Mutations in a nanobody against a cyclin-dependent kinase regulatory subunit

The target was a cyclin-dependent kinase regulatory subunit from an animal (Eumetazoa), or possibly one domain of it.

Target sequence: MGERGIYYSDKYYDDVYEYRHVHLPKELVSRVPKHRLMTEREWRALGIQQSVGWVHYMIHEPEPHVILFRRPRTDVPPTENVHSEPKSQHA

Starting nanobody: EVQLVESGGGLVQPGRSLTLSCAASGSISSTDLLGWYRQAPGKQRELVAAITGSFTHYADSVKGRFTISRDNAKNSIYLQMNSLRPEDTALYYCARIQLTGPLEYYWGQGTQVTVSS

Modelled complex:
Amino acid sequence: MGERGIYYSDKYYDDVYEYRHVHLPKELVSRVPKHRLMTEREWRALGIQQSVGWVHYMIHEPEPHVILFRRPRTDVPPTENVHSEPKSQHA
Amino acid sequence: EVQLVESGGGLVQPGRSLTLSCAASGSISSTDLLGWYRQAPGKQRELVAAITGSFTHYADSVKGRFTISRDNAKNSIYLQMNSLRPEDTALYYCARIQLTGPLEYYWGQGTQVTVSS
């Protein structure tokens, strides 16, 4: 019964991340921390069901029922903009 | 810096099994995404399986055949590959991805898996 009423947006992208926002039903909003980001365990406990790698990355203060997620893009190969190098010393 | 070392690749017949291992040289955060990617000749590198905390994900093409697991005491992740098919032939890479703060990727050198009769 519990996860009904949770709306999952389509994904949107920049060069590095893919994004999604999730709309919680009003009865769950009081369980959302108002001044800190949720851990994976915490947002899964609210009934949000999505794959691995999603991070609650920003609090959307005007609409507290809207939870903002991002993760590394899954539709393109990872970029070469990382600290450690898979192939050389140079980043 | 963090170093990842894969092992366990090889030449196997279709229908057989292999276990890939990946040992990390540094501490791995519980918030990191750990995973296996593969790249076949002429194709893009693709995610095969991933694990973060207690949650796993599999590409549709391997779901039900492959299992990712983690051994925190050995600072290692594994990929159990059952019922191997020729289309699983690829160079398999271990990856550690820092998800919080700046995005950072750590890759191994890769281990070749060839499935052929």

The modelled site included helical target residues Glu40, Arg41 and Arg44, strand residues Tyr17 and Pro72, the loop around Val52, and a long loop stretch from Arg73 to Ser84. Numbering is sequential along each chain and follows no antibody scheme. Every structure and binding effect described here was computed, and none was measured. Each variant was made from and compared with the reference, the best design up to that point.

The first variant changed binder leucine 103 to methionine and tyrosine 105 to threonine, both in the CDR3 loop. Their original contacts were unknown because the starting nanobody could not be placed reliably on the target. Predicted affinity decreased. The variant's placement was also uncertain, so contacts offered no explanation.

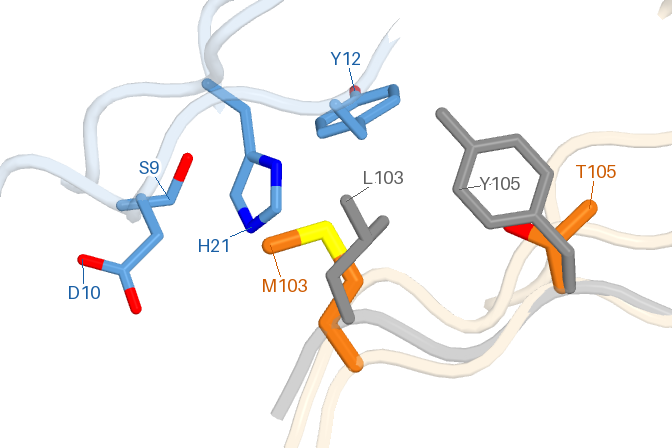
Leucine 103 to methionine and tyrosine 105 to threonine, with the old binder laid onto the new pose, old side chains in gray, new ones in orange, and target Ser9, Asp10, Tyr12 and His21 in blue. These views use one predicted model apiece and draw its polar contacts as dashes; a bond that most other predictions lack is treated as absent in the text.

Also in CDR3, leucine 99, whose partners were likewise unknown, was mutated to histidine. This was predicted to be deleterious, and the start remained the reference. Again there was no dependable complex to interpret.

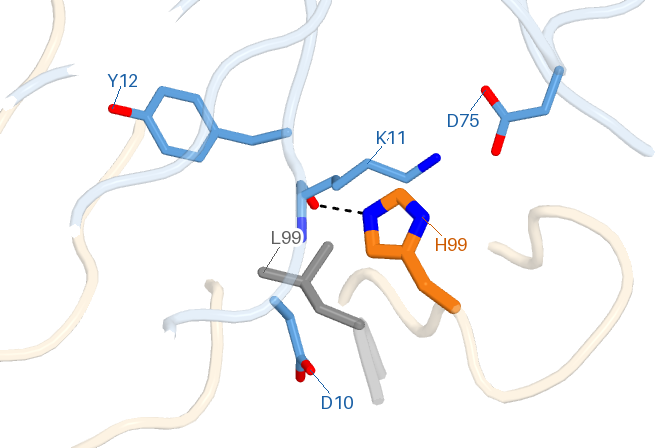
Leucine 99 to histidine, with the old binder laid onto the new pose, near target Asp10, Lys11, Tyr12 and Asp75.

In CDR2, serine 54, with no assignable contacts, was changed to glutamate. Predicted affinity increased, and this variant became the reference. The nanobody now took a defined position, with Glu54 forming a salt bridge to target Arg41. Pairing opposite charges may have helped settle this particular sequence against the helix.

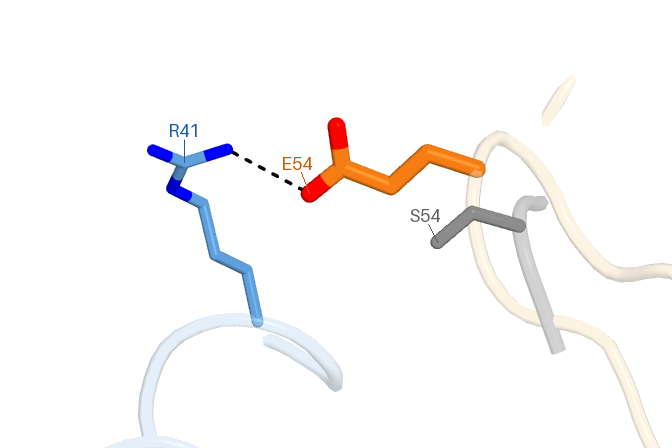
Serine 54 to glutamate, with target Arg41.

The next variant combined phenylalanine 55 to tyrosine with histidine 57 to aspartate in CDR2. Phe55 had rested against target Glu40, Arg41 and Arg44, and His57 against target Ser51 and Val52. The modelled interface improved, and both mutations joined Glu54 in the reference. The new residues kept the same partners, while binder Thr52 gained contact with target Val52 and binder Leu103 lost a backbone hydrogen bond to target Ser84. Tyrosine's hydroxyl may suit the charged helix, but the two contributions could not be separated.

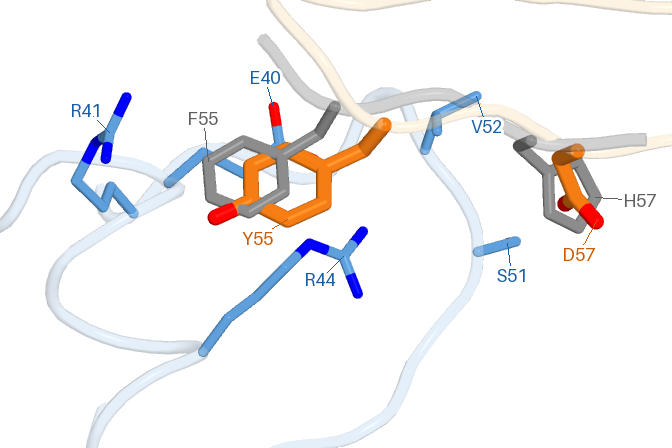
Phenylalanine 55 to tyrosine and histidine 57 to aspartate, with target Glu40, Arg41, Arg44, Ser51 and Val52.

Glutamate 54, the salt-bridge partner of target Arg41, was then mutated to arginine. The charge reversal was predicted to be neutral, and the reference stood. Arg54 found no lasting partner, and binder Tyr55 lost contact with Arg41. The bridge thus seemed dispensable in this background.

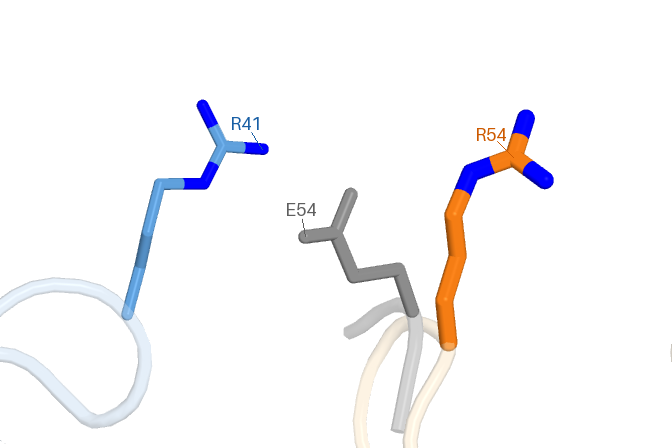
Glutamate 54 to arginine, with target Arg41.

Threonine 52 to histidine in CDR2 was paired with leucine 99 to phenylalanine. Thr52 had hydrogen-bonded to target Glu40 and touched Val52, while Leu99 had nestled against target Gly53, Val55 and Pro72. Predicted affinity decreased sharply. His52 kept only the Glu40 bond, Phe99 reached only Pro72, and binder Tyr105 lost its packing against target Val82. The larger rings probably fitted poorly, though either mutation could have been responsible.

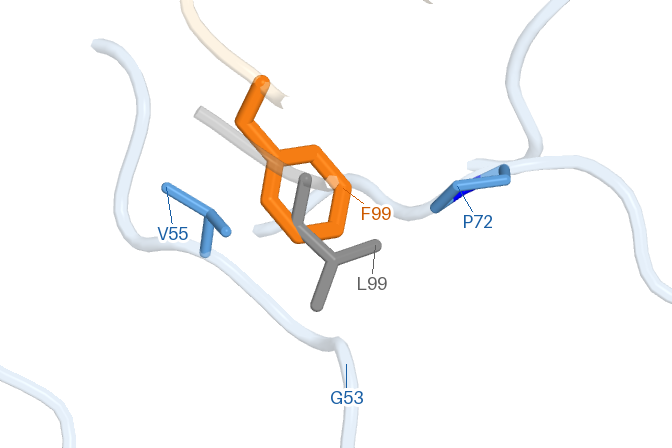
Leucine 99 to phenylalanine, with target Gly53, Val55 and Pro72.

Proline 102 in CDR3, which lay against target Ser84, was changed to glutamate. Predicted affinity was essentially unchanged, and proline was retained. Glu102 made no persistent contact, suggesting that neither the rigid ring nor its packing contributed much.

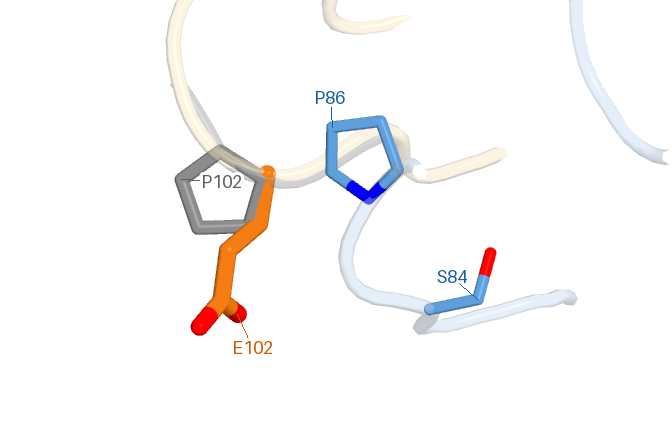
Proline 102 to glutamate, with target Ser84 and Pro86.

Leucine 103, which sat against target Tyr17 and Pro72, was mutated to glycine. This was predicted to weaken binding greatly, and the nanobody could no longer be positioned with confidence. Glycine removes the hydrophobic side chain and loosens the backbone, either of which could have unseated CDR3.

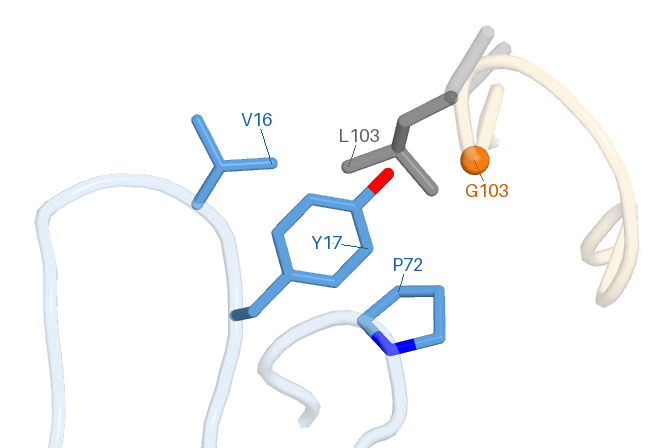
Leucine 103 to glycine, with target Val16, Tyr17 and Pro72.

Another variant changed threonine 52 to serine and leucine 103 to valine. On the target, Thr52 had engaged Glu40 and Val52, and Leu103 had met Tyr17 and Pro72. The modelled interface deteriorated. Ser52 only grazed its partners, without the hydrogen bond, and Val103 kept Tyr17 alone, although binder Ile97 and Tyr105 now touched Pro72. Each new side chain was one carbon smaller, and one or both may have underfilled the available space.

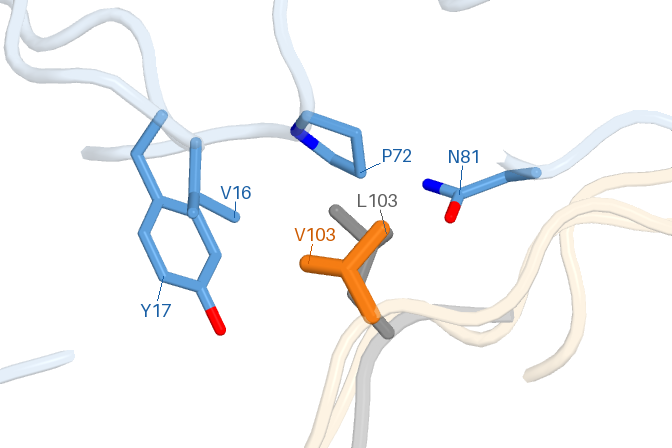
Leucine 103 to valine, with target Val16, Tyr17, Pro72 and Asn81.

Glutamate 104 in CDR3 was mutated to alanine. It had touched target His83 and hydrogen-bonded to the backbone and side chain of target Ser84. The mutation was predicted to be neutral and was not carried forward. Ala104 kept only the His83 contact. The lost bonds may have been worth little, as is common where water competes for polar groups.

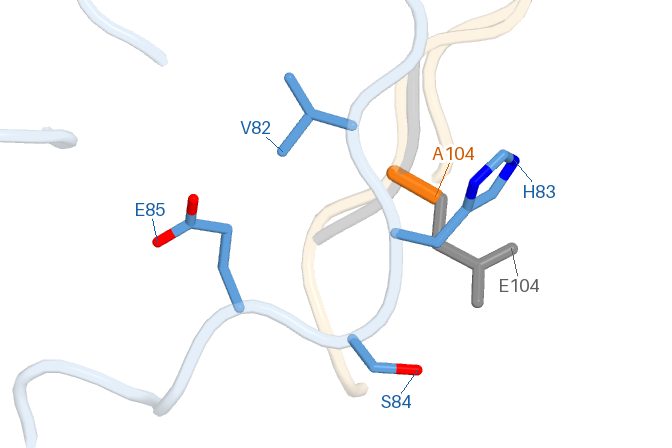
Glutamate 104 to alanine, with target Val82, His83, Ser84 and Glu85.

Leucine 99, in contact with target Gly53, Val55 and Pro72, was changed to tyrosine. The computed result was a decrease in affinity. Tyr99 kept all three partners and added a hydrogen bond to the Gly53 backbone. However, binder Thr52 and Leu33, the latter in CDR1, both lost target Val52, with Leu33 shifting to Gly53. Accommodating the ring may have cost more than the bond returned.

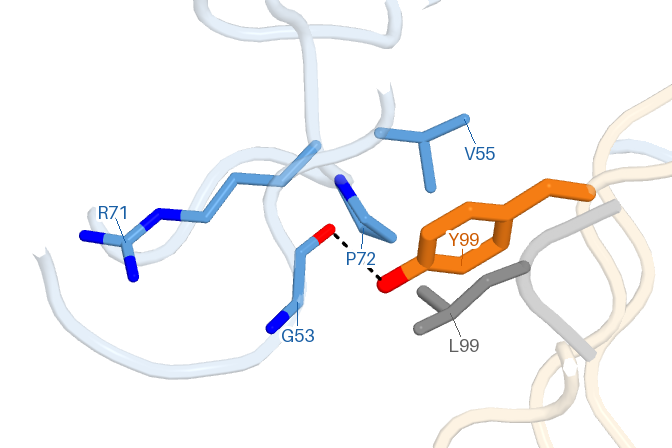
Leucine 99 to tyrosine, with target Gly53, Val55, Arg71 and Pro72.

Glutamate 54, still paired with target Arg41, was returned to serine. Predicted affinity stayed about level, and the reference kept glutamate. Ser54 had no stable contact, and binder Thr52 lost target Val52. With Tyr55 and Asp57 present, CDR2 may no longer have needed the salt bridge to hold its place.

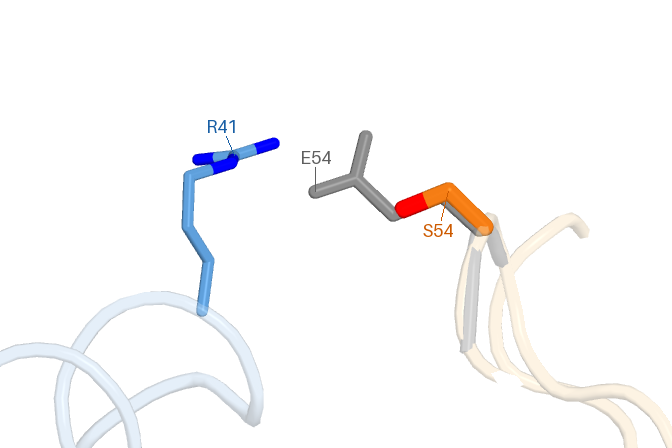
Glutamate 54 to serine, with target Arg41.

Tyrosine 105 was mutated to phenylalanine. It had lain against target Pro78 and Val82 and shared a backbone-to-backbone hydrogen bond with Val82. The predicted effect was neutral, leaving the reference unchanged. Phe105 preserved these interactions, so the hydroxyl appeared unnecessary. Elsewhere, binder Arg45 lost target Thr79, and binder Leu103 lost target Tyr17.

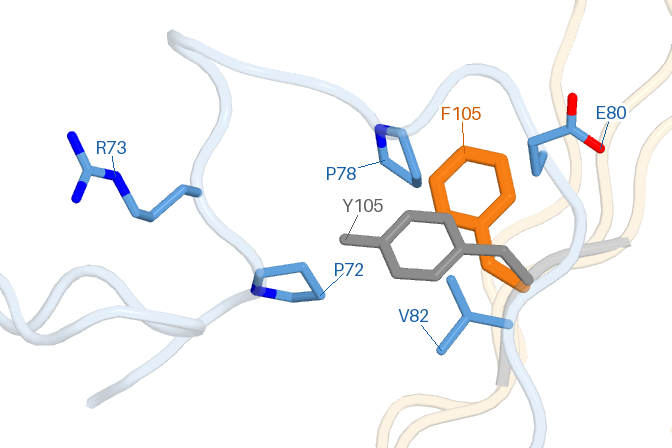
Tyrosine 105 to phenylalanine, with target Pro72, Arg73, Pro78, Glu80 and Val82.

Leucine 103, beside target Tyr17 and Pro72, was changed to phenylalanine. This was predicted to weaken binding. Phe103 kept both partners and added target Arg71, but binder Tyr105 lost its backbone bond to target Val82. Binder Trp107, in the framework, also lost its contact with target Glu80 and its hydrogen bond to Asn81. The extra bulk probably displaced the following binder residues from the long loop.

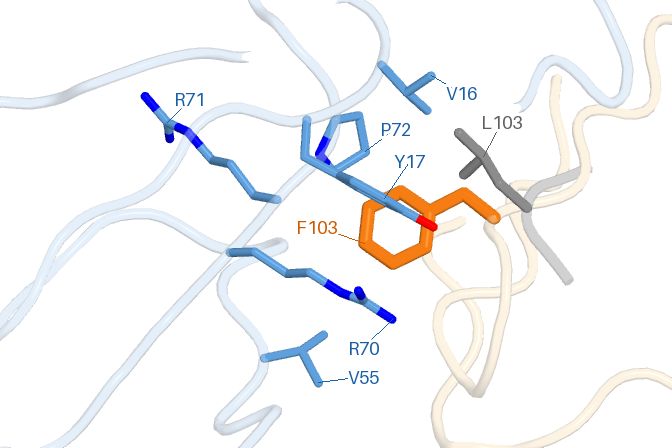
Leucine 103 to phenylalanine, with target Val16, Tyr17, Val55, Arg70, Arg71 and Pro72.

Tyrosine 55, which spanned target Glu40, Arg41 and Arg44, was mutated to histidine. The modelled interface deteriorated. His55 touched and hydrogen-bonded to Arg44 but lost the other two residues. Broad coverage of the helix by a larger ring seemed to matter more than an added polar bond.

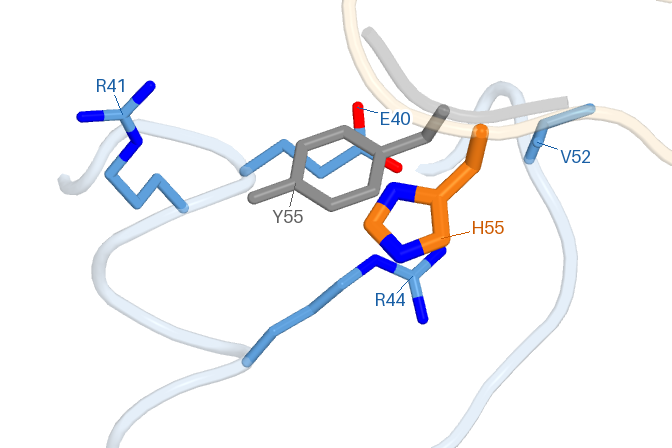
Tyrosine 55 to histidine, with target Glu40, Arg41, Arg44 and Val52.

Tyrosine 105, next to target Pro78 and Val82, was changed to isoleucine. Predicted affinity hardly moved, and tyrosine stayed in the reference. Ile105 retained both contacts and the backbone bond. Binder Gln44 gained a hydrogen bond to the backbone of target Asp75, and binder Leu103 reached target Val82. An aliphatic side chain could apparently supply comparable packing.

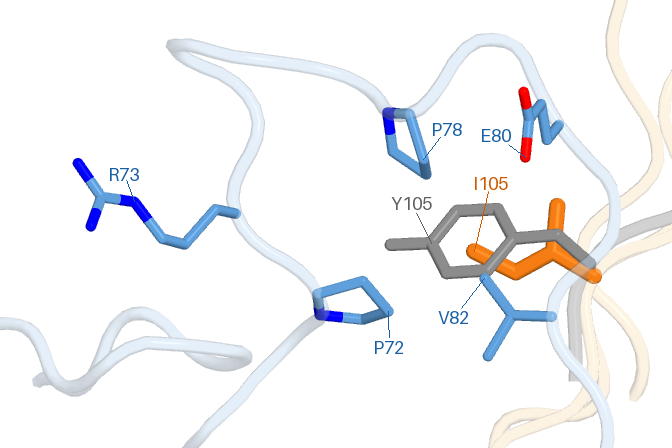
Tyrosine 105 to isoleucine, with target Pro72, Arg73, Pro78, Glu80 and Val82.

Threonine 52 to tyrosine was combined with glutamate 54 to tryptophan. Thr52 had contacted target Glu40 and Val52, and Glu54 had paired with target Arg41. The pair was predicted to be strongly deleterious, and no reliable binding geometry remained. Crowding at position 52 was plausible, since position 54 had tolerated other residues, but there were no contacts to confirm it.

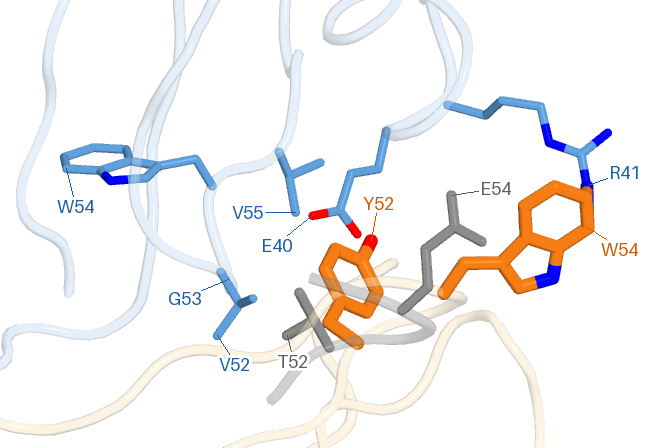
Threonine 52 to tyrosine and glutamate 54 to tryptophan, with target Glu40, Arg41, Val52, Gly53, Trp54 and Val55.

Tyrosine 105, with its contacts to target Pro78 and Val82, was mutated to tryptophan. This was predicted to strengthen binding, and the variant became the reference. Trp105 kept those contacts and the backbone bond while extending to target Pro72 and Pro77. Binder Leu103 exchanged target Tyr17 for Val82, and binder Tyr106 gained target Asn81, whereas binder Arg45 and Thr52 lost target Thr79 and Val52, respectively. Proline rings pack well against aromatic faces, and the broader indole probably covered more of this patch.

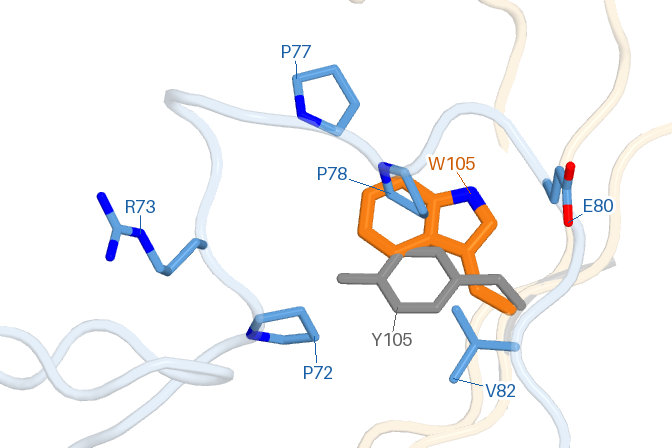
Tyrosine 105 to tryptophan, with target Pro72, Arg73, Pro77, Pro78, Glu80 and Val82.

This variant, carrying Glu54, Tyr55, Asp57 and Trp105, was the best overall. Its predicted binding was far better than that of the start, and its interface was modelled with moderate confidence.

Final nanobody: EVQLVESGGGLVQPGRSLTLSCAASGSISSTDLLGWYRQAPGKQRELVAAITGEYTDYADSVKGRFTISRDNAKNSIYLQMNSLRPEDTALYYCARIQLTGPLEWYWGQGTQVTVSS

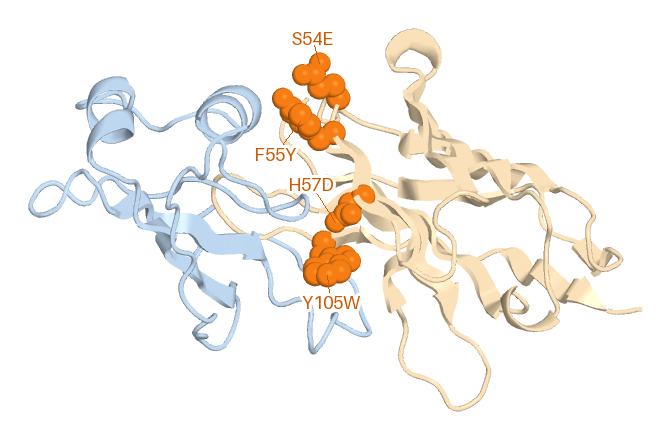
The whole final complex, with the target in pale blue, the binder in pale orange and side chains that differ from the start as orange spheres.

Overall, the predictions favored a hydrophobic CDR3 gathered around target Pro72 and the long loop. Leucine suited binder positions 99 and 103, and tryptophan did best at 105, with a backbone bond to target Val82 and with binder Tyr106 and Trp107 continuing along the loop. In CDR2, they favored a broad aromatic ring at 55 against the target helix, best seen as tyrosine together with Asp57. They also favored a compact threonine at 52 bonded to target Glu40, although that position was never mutated alone. Glutamate at 54 helped initially but was later replaceable, and positions 102 and 104 each tolerated the substitution tried. The modelled changes to avoid were rings at 99 or 103, a shortened side chain at 103, histidine at 55 and, less certainly, bulk at 52.